# A minibinder against ATP synthase subunit delta

The starting design was an 87-residue minibinder that laid its third and fourth helices against ATP synthase subunit delta from Eubacteriales. Every structure and binding outcome described here was computed, with no experimental measurement behind it.

Target sequence: MTQISNNYGLVLLESAILANEIEDTKKVIFDQPMLLEALKSPIVSLAEKEKIIDAVFPEGIRKFLKVVAVHHDFNKIQDIFAAYDKHRRKKEQEILATIYYVQKPDTREIEQIQETLAKRFHAQKVTIEWIEKKKLIGGFIIQVGDIEMDWSMEGRLRQLENKLTRR

Starting binder sequence: MSLAEAQRRLEALFRELRRSFDENDPARQRRVVRRIVRLARRFSETHDPREVAVLVFVAAHRFRKYARRRGGSGSDSAFSHIVREVA

Modelled complex:
Amino acid sequence: MTQISNNYGLVLLESAILANEIEDTKKVIFDQPMLLEALKSPIVSLAEKEKIIDAVFPEGIRKFLKVVAVHHDFNKIQDIFAAYDKHRRKKEQEILATIYYVQKPDTREIEQIQETLAKRFHAQKVTIEWIEKKKLIGGFIIQVGDIEMDWSMEGRLRQLENKLTRR
Amino acid sequence: MSLAEAQRRLEALFRELRRSFDENDPARQRRVVRRIVRLARRFSETHDPREVAVLVFVAAHRFRKYARRRGGSGSDSAFSHIVREVA
């Protein structure tokens, strides 16, 4: 990944361009390799490339794509999107945790849960969806993606019983 | 008319355009280009104009490459006309 592609990717990330417009653009380019060939081609004039861009791509990304065309950088478009995705994932290292509870924790406890989950999942932001589960004795059951963590009182007692009887 | 039928008709017109170019028949080339533009505009009324534009531009670019390998200058005019009128 070149410095030029990295800089384009940062411009995309910091732009007002909507994420769905960026994804739609990726799809058009991926699905239509001959369209990309036309945008890269030196026999297609800048004016023609700009008309193609206006006719084919979402409005919010058109100015960006015209800058790419002016600098003859469509040969880098895949690296540009890769750089955007890399920076976006780093910025948005966000996970969703679903937490089942009986008694909702106070602010300090919420912060401790978020810090623990951030460290475990290497995330910078933890968004919590709270779901009441009246059958819990106490504590929490936490789901992140396919992973379930049983931090309930019942689960802690079961773990202790397992350690005492485990062979 | 379905998008698949539109694509098939468009491909048939570009085959005719290629033949008119091979035969060095510029009047026929211009007539075929006008038919391509009319077809694209008609399909854009009943289909997503962006999808229609992609089909047309891809086929026009293939024709331009074909014609340039064979030394023709008329292909540049056809491509420019199609892009201008369909965009």

Along binder helix 3, Arg50, Val54 and Phe57 gathered around target Val56, while Val58 covered target Met34 and Leu35, and His61 rested on target Ala38. Binder Arg64 and Arg68 reached Ile43 in a target loop, with Arg64 also forming a salt bridge to target Glu48. From helix 4, Phe79, Ser80 and Val83 met that same glutamate, and the binder's terminal Ala87 lay against target Lys51.

Each candidate was built from, and compared with, the best design at the time, called the reference.

## The surface around target Ala55 and Val56

Candidate 1 carried p.Ala87Trp, and its predicted affinity declined from the reference. The binder's alanine had touched target Lys51, whereas tryptophan lay against target Ala55. The much larger side chain exchanged one partner for another, apparently without benefit at this end of the chain, and Ala87 was retained.

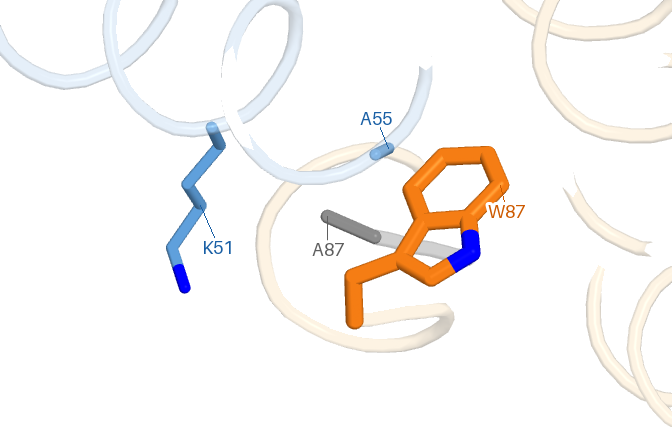
Binder p.Ala87Trp beside target Lys51 and Ala55, with the old side chain gray, the new one orange and target residues blue. Throughout, dashed lines are the polar contacts of just the one model drawn; the discussion ignores those that don't recur across predictions.

Candidate 2 combined p.Val54Thr with p.Phe57Ile and, compared with the reference, showed a gain in predicted affinity. Binder Thr54 kept valine's contact with target Gln32 but gave up Val56. Binder Ile57 kept only target Ile52, where phenylalanine had also covered Ala55 and Val56. Elsewhere, binder Arg50, Ala53 and His61 gained contacts with target Pro58, Ala55 and Met34, respectively, while binder Val83 left target Glu48. Removing the bulky ring may have let helix 3 settle more evenly, although neither substitution could be credited alone. Both entered the new reference.

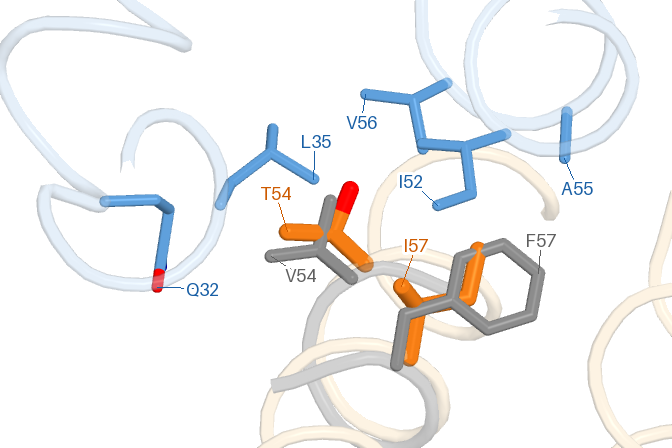
Binder p.Phe57Ile and p.Val54Thr among target Gln32, Leu35, Ile52, Ala55 and Val56.

Candidate 3, with p.Phe79Tyr and p.Val83Phe, was flagged for a large predicted loss of affinity. Binder Phe79 had rested on target Val44 and Glu48, and binder Val83 on target Lys51 and Ile52. The candidate could not be placed reliably on the target, so its new contacts were unknown. An added hydroxyl or a ring in place of valine may have crowded helix 4. Neither was kept.

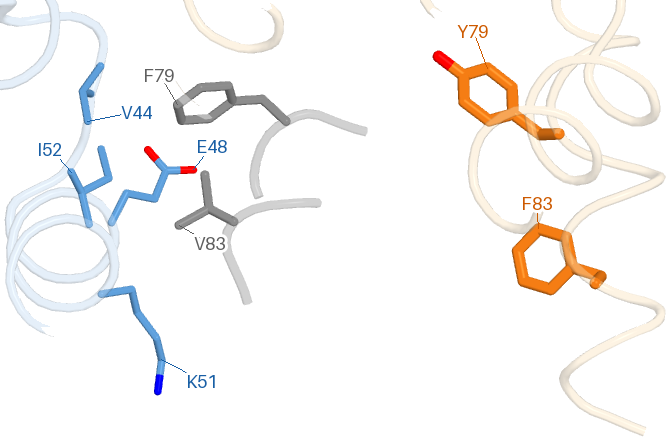
Binder p.Phe79Tyr and p.Val83Phe overlaid on the reference pose, near target Val44, Glu48, Lys51 and Ile52.

Candidate 4, assessed with p.Thr54Val and p.Lys65Arg, was predicted to perform about like the reference. Restoring binder Val54 recovered target Val56 alongside Gln32. Binder Arg65, however, only grazed target Met34 and Glu37, where lysine had formed a salt bridge to Glu37, and binder Arg50 lost target Pro58. Gains and losses may have cancelled, or both substitutions may have mattered little. The reference stayed unchanged.

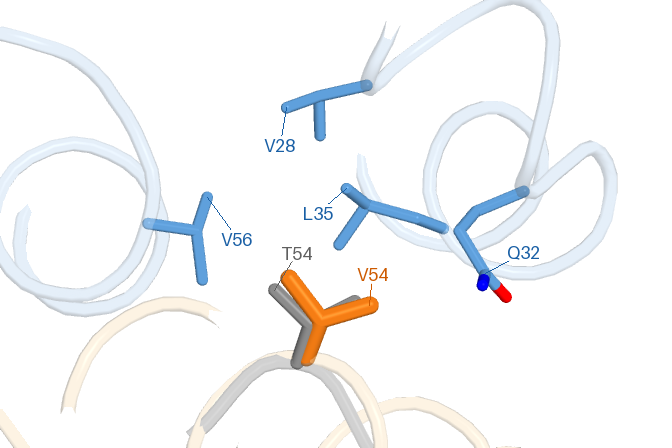
Binder p.Thr54Val with target Val28, Gln32, Leu35 and Val56.

## Target Glu48 and the hydrophobic face

Candidate 5 carried p.Ile57Ala and p.Arg62Met, and its computed affinity declined steeply from the reference. Binder Ile57 had contacted target Ile52, and binder Arg62 had lain along target Met34. No dependable pose emerged afterwards. Alanine may have been too short to reach its hydrophobic partner, but the loss of the arginine could also have contributed. The pair was discarded.

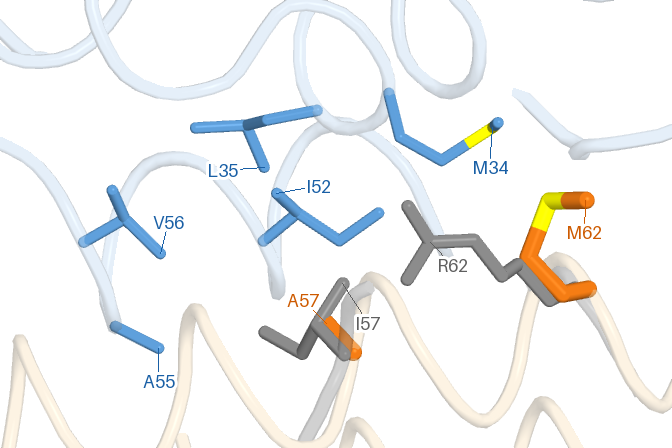
Binder p.Ile57Ala and p.Arg62Met superimposed on the reference pose, with target Met34, Leu35, Ile52, Ala55 and Val56.

Candidate 6 paired p.Arg64Ala with p.Val83Ile and, against the reference, showed a large loss of predicted affinity. Binder Arg64 had leaned on target Ile43, hydrogen-bonded to its backbone and paired with target Glu48. Alanine offers neither that reach nor that charge, a plausible reason why the binding position became uncertain. The extra bulk at binder position 83, previously against target Lys51 and Ile52, could not be excluded as a cause. Both were dropped.

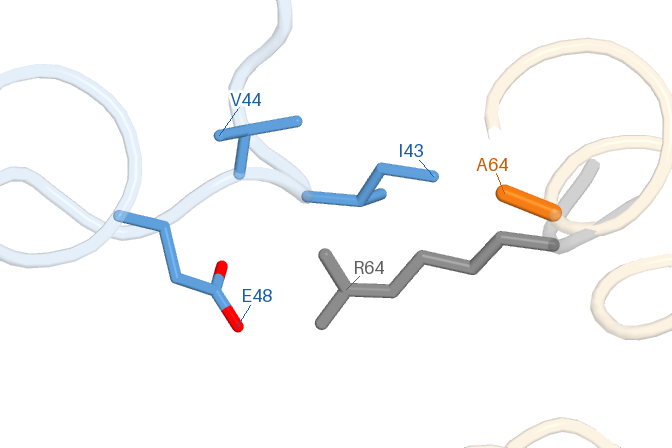
Binder p.Arg64Ala placed on the reference pose, beside target Ile43, Val44 and Glu48.

Candidate 7, with p.Arg64His alone, was flagged for a predicted affinity loss. Histidine preserved both the packing against target Ile43 and the backbone hydrogen bond, but not the salt bridge to target Glu48. Binder Arg50 gained a salt bridge to target Asp24, and binder His61 a hydrogen bond to target Ser41. Meanwhile, binder His61 and Arg62 lost target Met34, and binder Lys65 lost its packing on target Glu37. Because histidine is shorter and mostly neutral, the result suggested that position 64 benefited from a long, positive side chain. Arg64 remained.

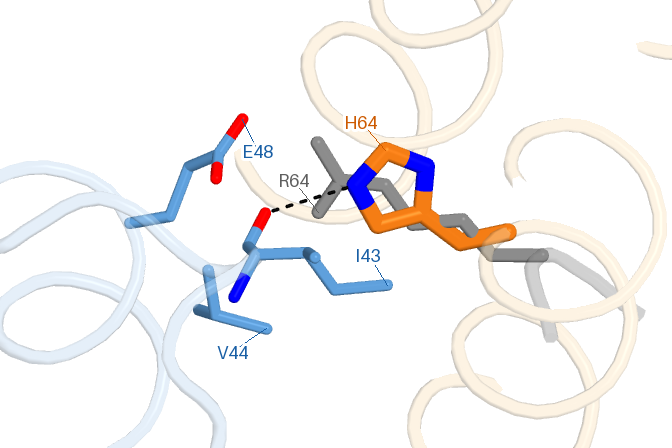
Binder p.Arg64His with target Ile43, Val44 and Glu48.

Candidate 8, assessed with p.Ile57Val and p.Phe79Asp, was predicted to underperform the reference by a wide margin. It had no trustworthy pose, leaving only the old contacts to reason from. Valine shortened the side chain facing target Ile52, while aspartate replaced a ring that had covered target Val44 and Glu48. Lost packing and repulsion from that glutamate were both plausible, and the candidate was set aside.

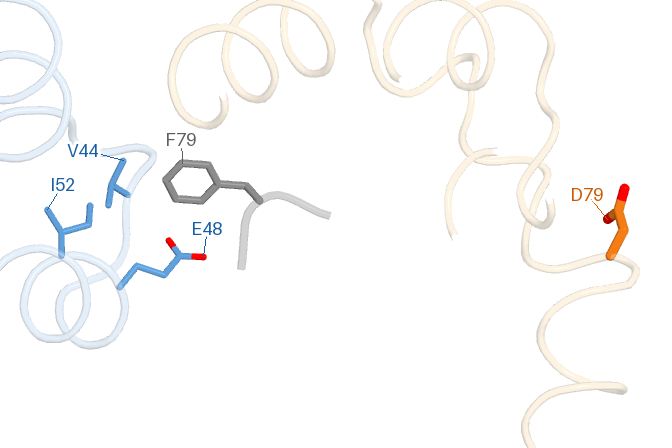
Binder p.Phe79Asp overlaid on the reference pose, near target Val44, Glu48 and Ile52.

Candidate 9 carried p.Arg50Leu and p.Val58Lys, and its modelled affinity fell far below the reference. Binder Arg50 had stretched across target Val56, Phe57 and Pro58, and binder Val58 had sat on target Met34 and Leu35. The new contacts could not be established. Burying a charged lysine against hydrophobic residues is usually costly, although leucine's shorter reach might also have mattered. Neither substitution went forward.

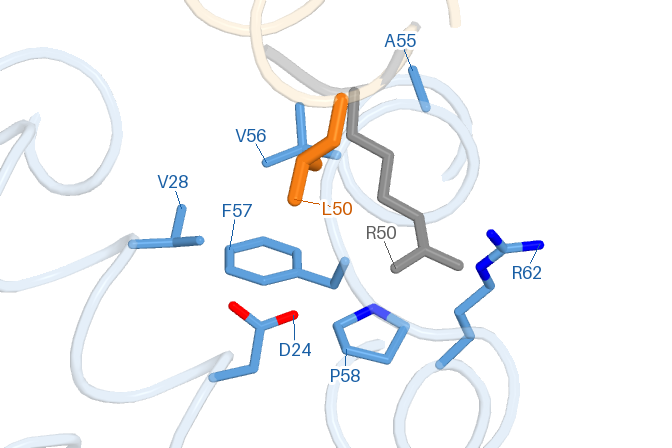
Binder p.Arg50Leu set on the reference pose, with target residues including Asp24, Val56, Phe57 and Pro58.

## Binder helix 4 and its flanking loops

Candidate 10 combined p.Asp76Ala with p.Ala87Ser and showed much lower predicted affinity than the reference. Binder Asp76 had only brushed target Glu48, and binder Ala87 had touched target Lys51. These modest contacts did not explain why the candidate lacked a reliable pose. The reference was retained.

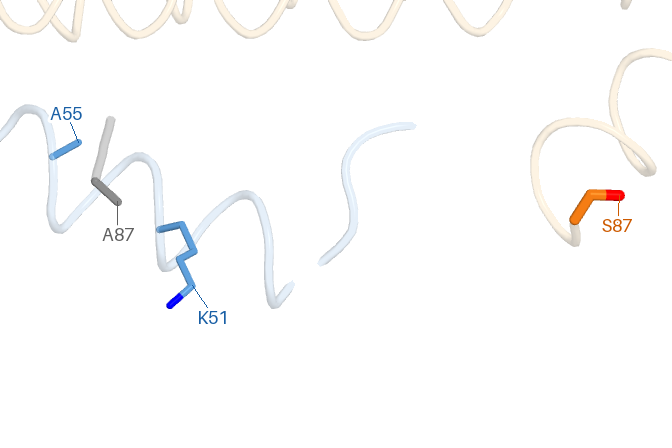
Binder p.Ala87Ser superimposed on the reference pose, beside target Lys51 and Ala55.

Candidate 11, with p.Asp76Gln and p.Val83Pro, was flagged for a severe loss of computed affinity. Binder Asp76 had been marginal against target Glu48, whereas binder Val83 had rested on target Lys51 and Ile52. No convincing placement was found. Proline lacks the backbone hydrogen that helical bonding requires and may have distorted helix 4, though this candidate, like the previous one, also removed Asp76. It was not kept.

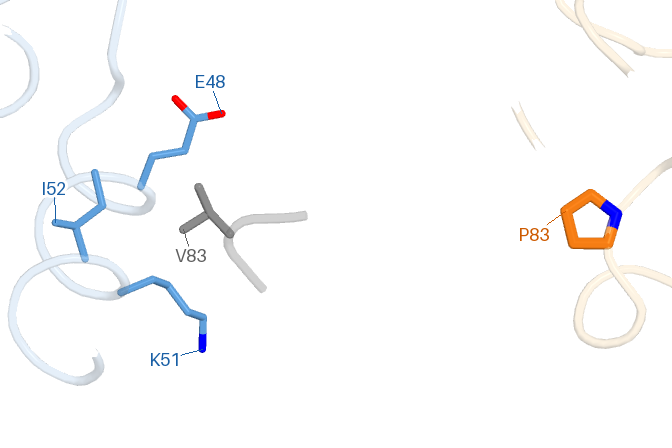
Binder p.Val83Pro placed on the reference pose, with target Glu48, Lys51 and Ile52.

Candidate 12, assessed with p.Arg84Thr alone, was predicted to outperform the reference. The binder's arginine had pressed against target Lys51, bringing two positive side chains together. Threonine formed a hydrogen bond to that lysine instead. Relief of repulsion, the new bond or both could have accounted for the gain, and Thr84 joined the reference.

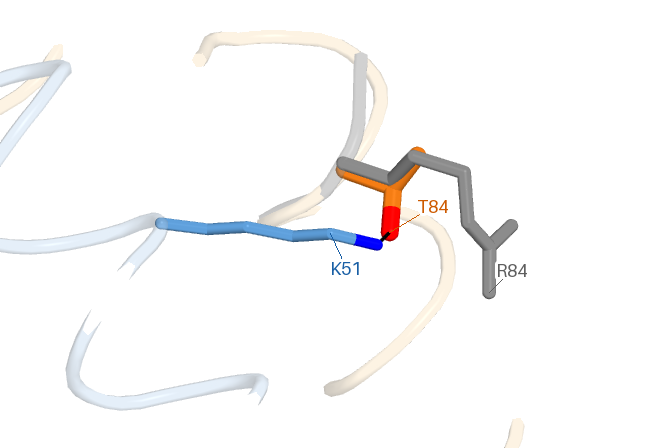
Binder p.Arg84Thr beside target Lys51.

Candidate 13 carried p.Ile57Val and p.Val86Pro, and its predicted affinity declined sharply from the reference. Binder Ile57 had met target Ile52, while binder Val86 had scarcely reached target Ala55. The resulting pose was too uncertain to read. Proline may have disturbed the end of helix 4, or valine may have left a gap at position 57. Both were rejected.

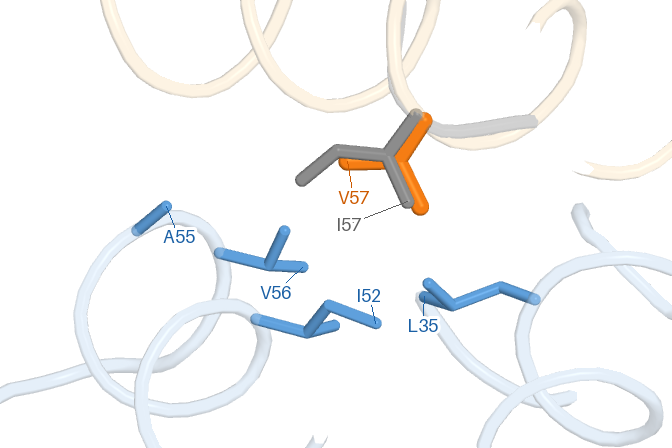
Binder p.Ile57Val overlaid on the reference pose, among target Leu35, Ile52, Ala55 and Val56.

## The target loop around Ile43

Candidate 14 paired p.Arg68Glu with p.Val86Ile and, compared with the reference, lost predicted affinity. Binder Glu68 still touched target Ile43, as arginine had, while binder Ile86 made no lasting contact in place of valine's faint one with target Ala55. The charge reversal may have been unfavorable, but the contacts offered no clear explanation. The reference stood.

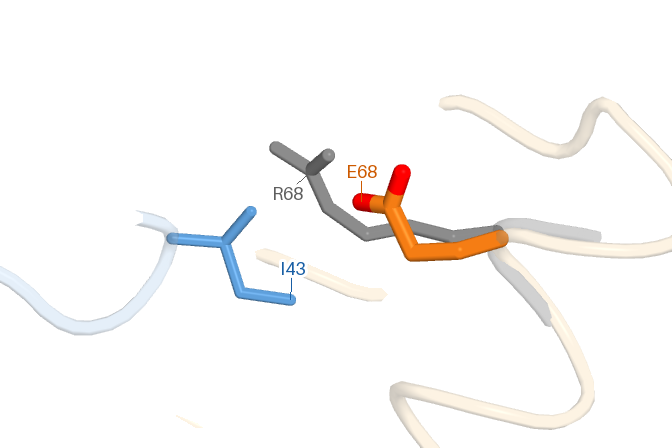
Binder p.Arg68Glu beside target Ile43.

Candidate 15, with p.His61Phe and p.Arg68His, was flagged for a predicted affinity gain. Binder His61 had contacted target Met34 and Ala38 and hydrogen-bonded to Glu37. Phenylalanine gave up that bond but lay against all three, as well as target Ser41, Ile43 and Val44. Binder His68 maintained the contact with target Ile43. A hydrophobic ring fitting between the target's helix and loop seemed the likelier source of the gain, although the pairing left this unproven. Both substitutions entered the reference.

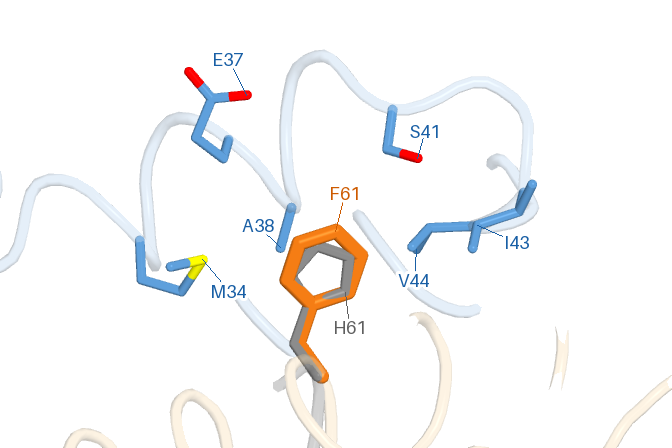
Binder p.His61Phe among target Met34, Glu37, Ala38, Ser41, Ile43 and Val44.

Candidate 16, assessed with p.Phe61Asn, was predicted to fall far short of the reference. Where phenylalanine had spanned the target from Met34 to Val44, the small, polar asparagine left the binder without a credible pose. This single substitution supported the inference that the site favored a large hydrophobic ring, and Phe61 stayed.

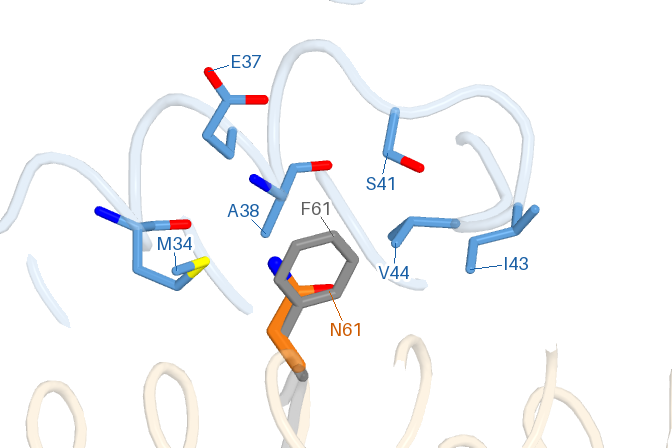
Binder p.Phe61Asn set on the reference pose, with target Met34, Glu37, Ala38, Ser41, Ile43 and Val44.

## The whole interface

The best design overall was candidate 15, which carried p.Val54Thr, p.Phe57Ile, p.His61Phe, p.Arg68His and p.Arg84Thr. It was predicted to bind far better than the start, and its interface was modelled with confidence.

Final binder sequence: MSLAEAQRRLEALFRELRRSFDENDPARQRRVVRRIVRLARRFSETHDPREVATLVIVAAFRFRKYAHRRGGSGSDSAFSHIVTEVA

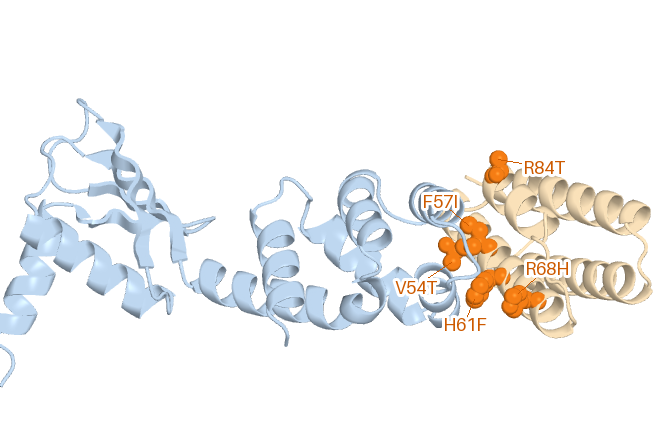
The final complex, with the target pale blue, the binder pale orange and side chains that differ from the start as orange spheres.

The predictions favored a hydrophobic stripe on binder helix 3: Ile57 against target Ile52, Val58 against target Met34 and Leu35, and Phe61 between target Ala38 and the Ile43 loop. Binder Phe79 and Val83 extended this surface over target Val44, Glu48, Lys51 and Ile52. Among these binder positions, only 61 was varied alone, so the other preferences were less certain.

Around that stripe, the predictions favored complementary polar groups. Target Glu48 was served by the binder's long, positive Arg64 and a hydrogen bond from Ser80, and target Asp24 paired with binder Arg50. Near target Lys51, neutral threonine did better than arginine at binder position 84, although its hydrogen bond was not among the final model's contacts.

The predictions argued most directly against asparagine at binder position 61, histidine at 64 and tryptophan at 87. More tentatively, paired substitutions counted against charges at 58 or 79, side chains smaller than isoleucine at 57, extra bulk at 83, glutamate at 68, replacement of Asp76 and proline in helix 4.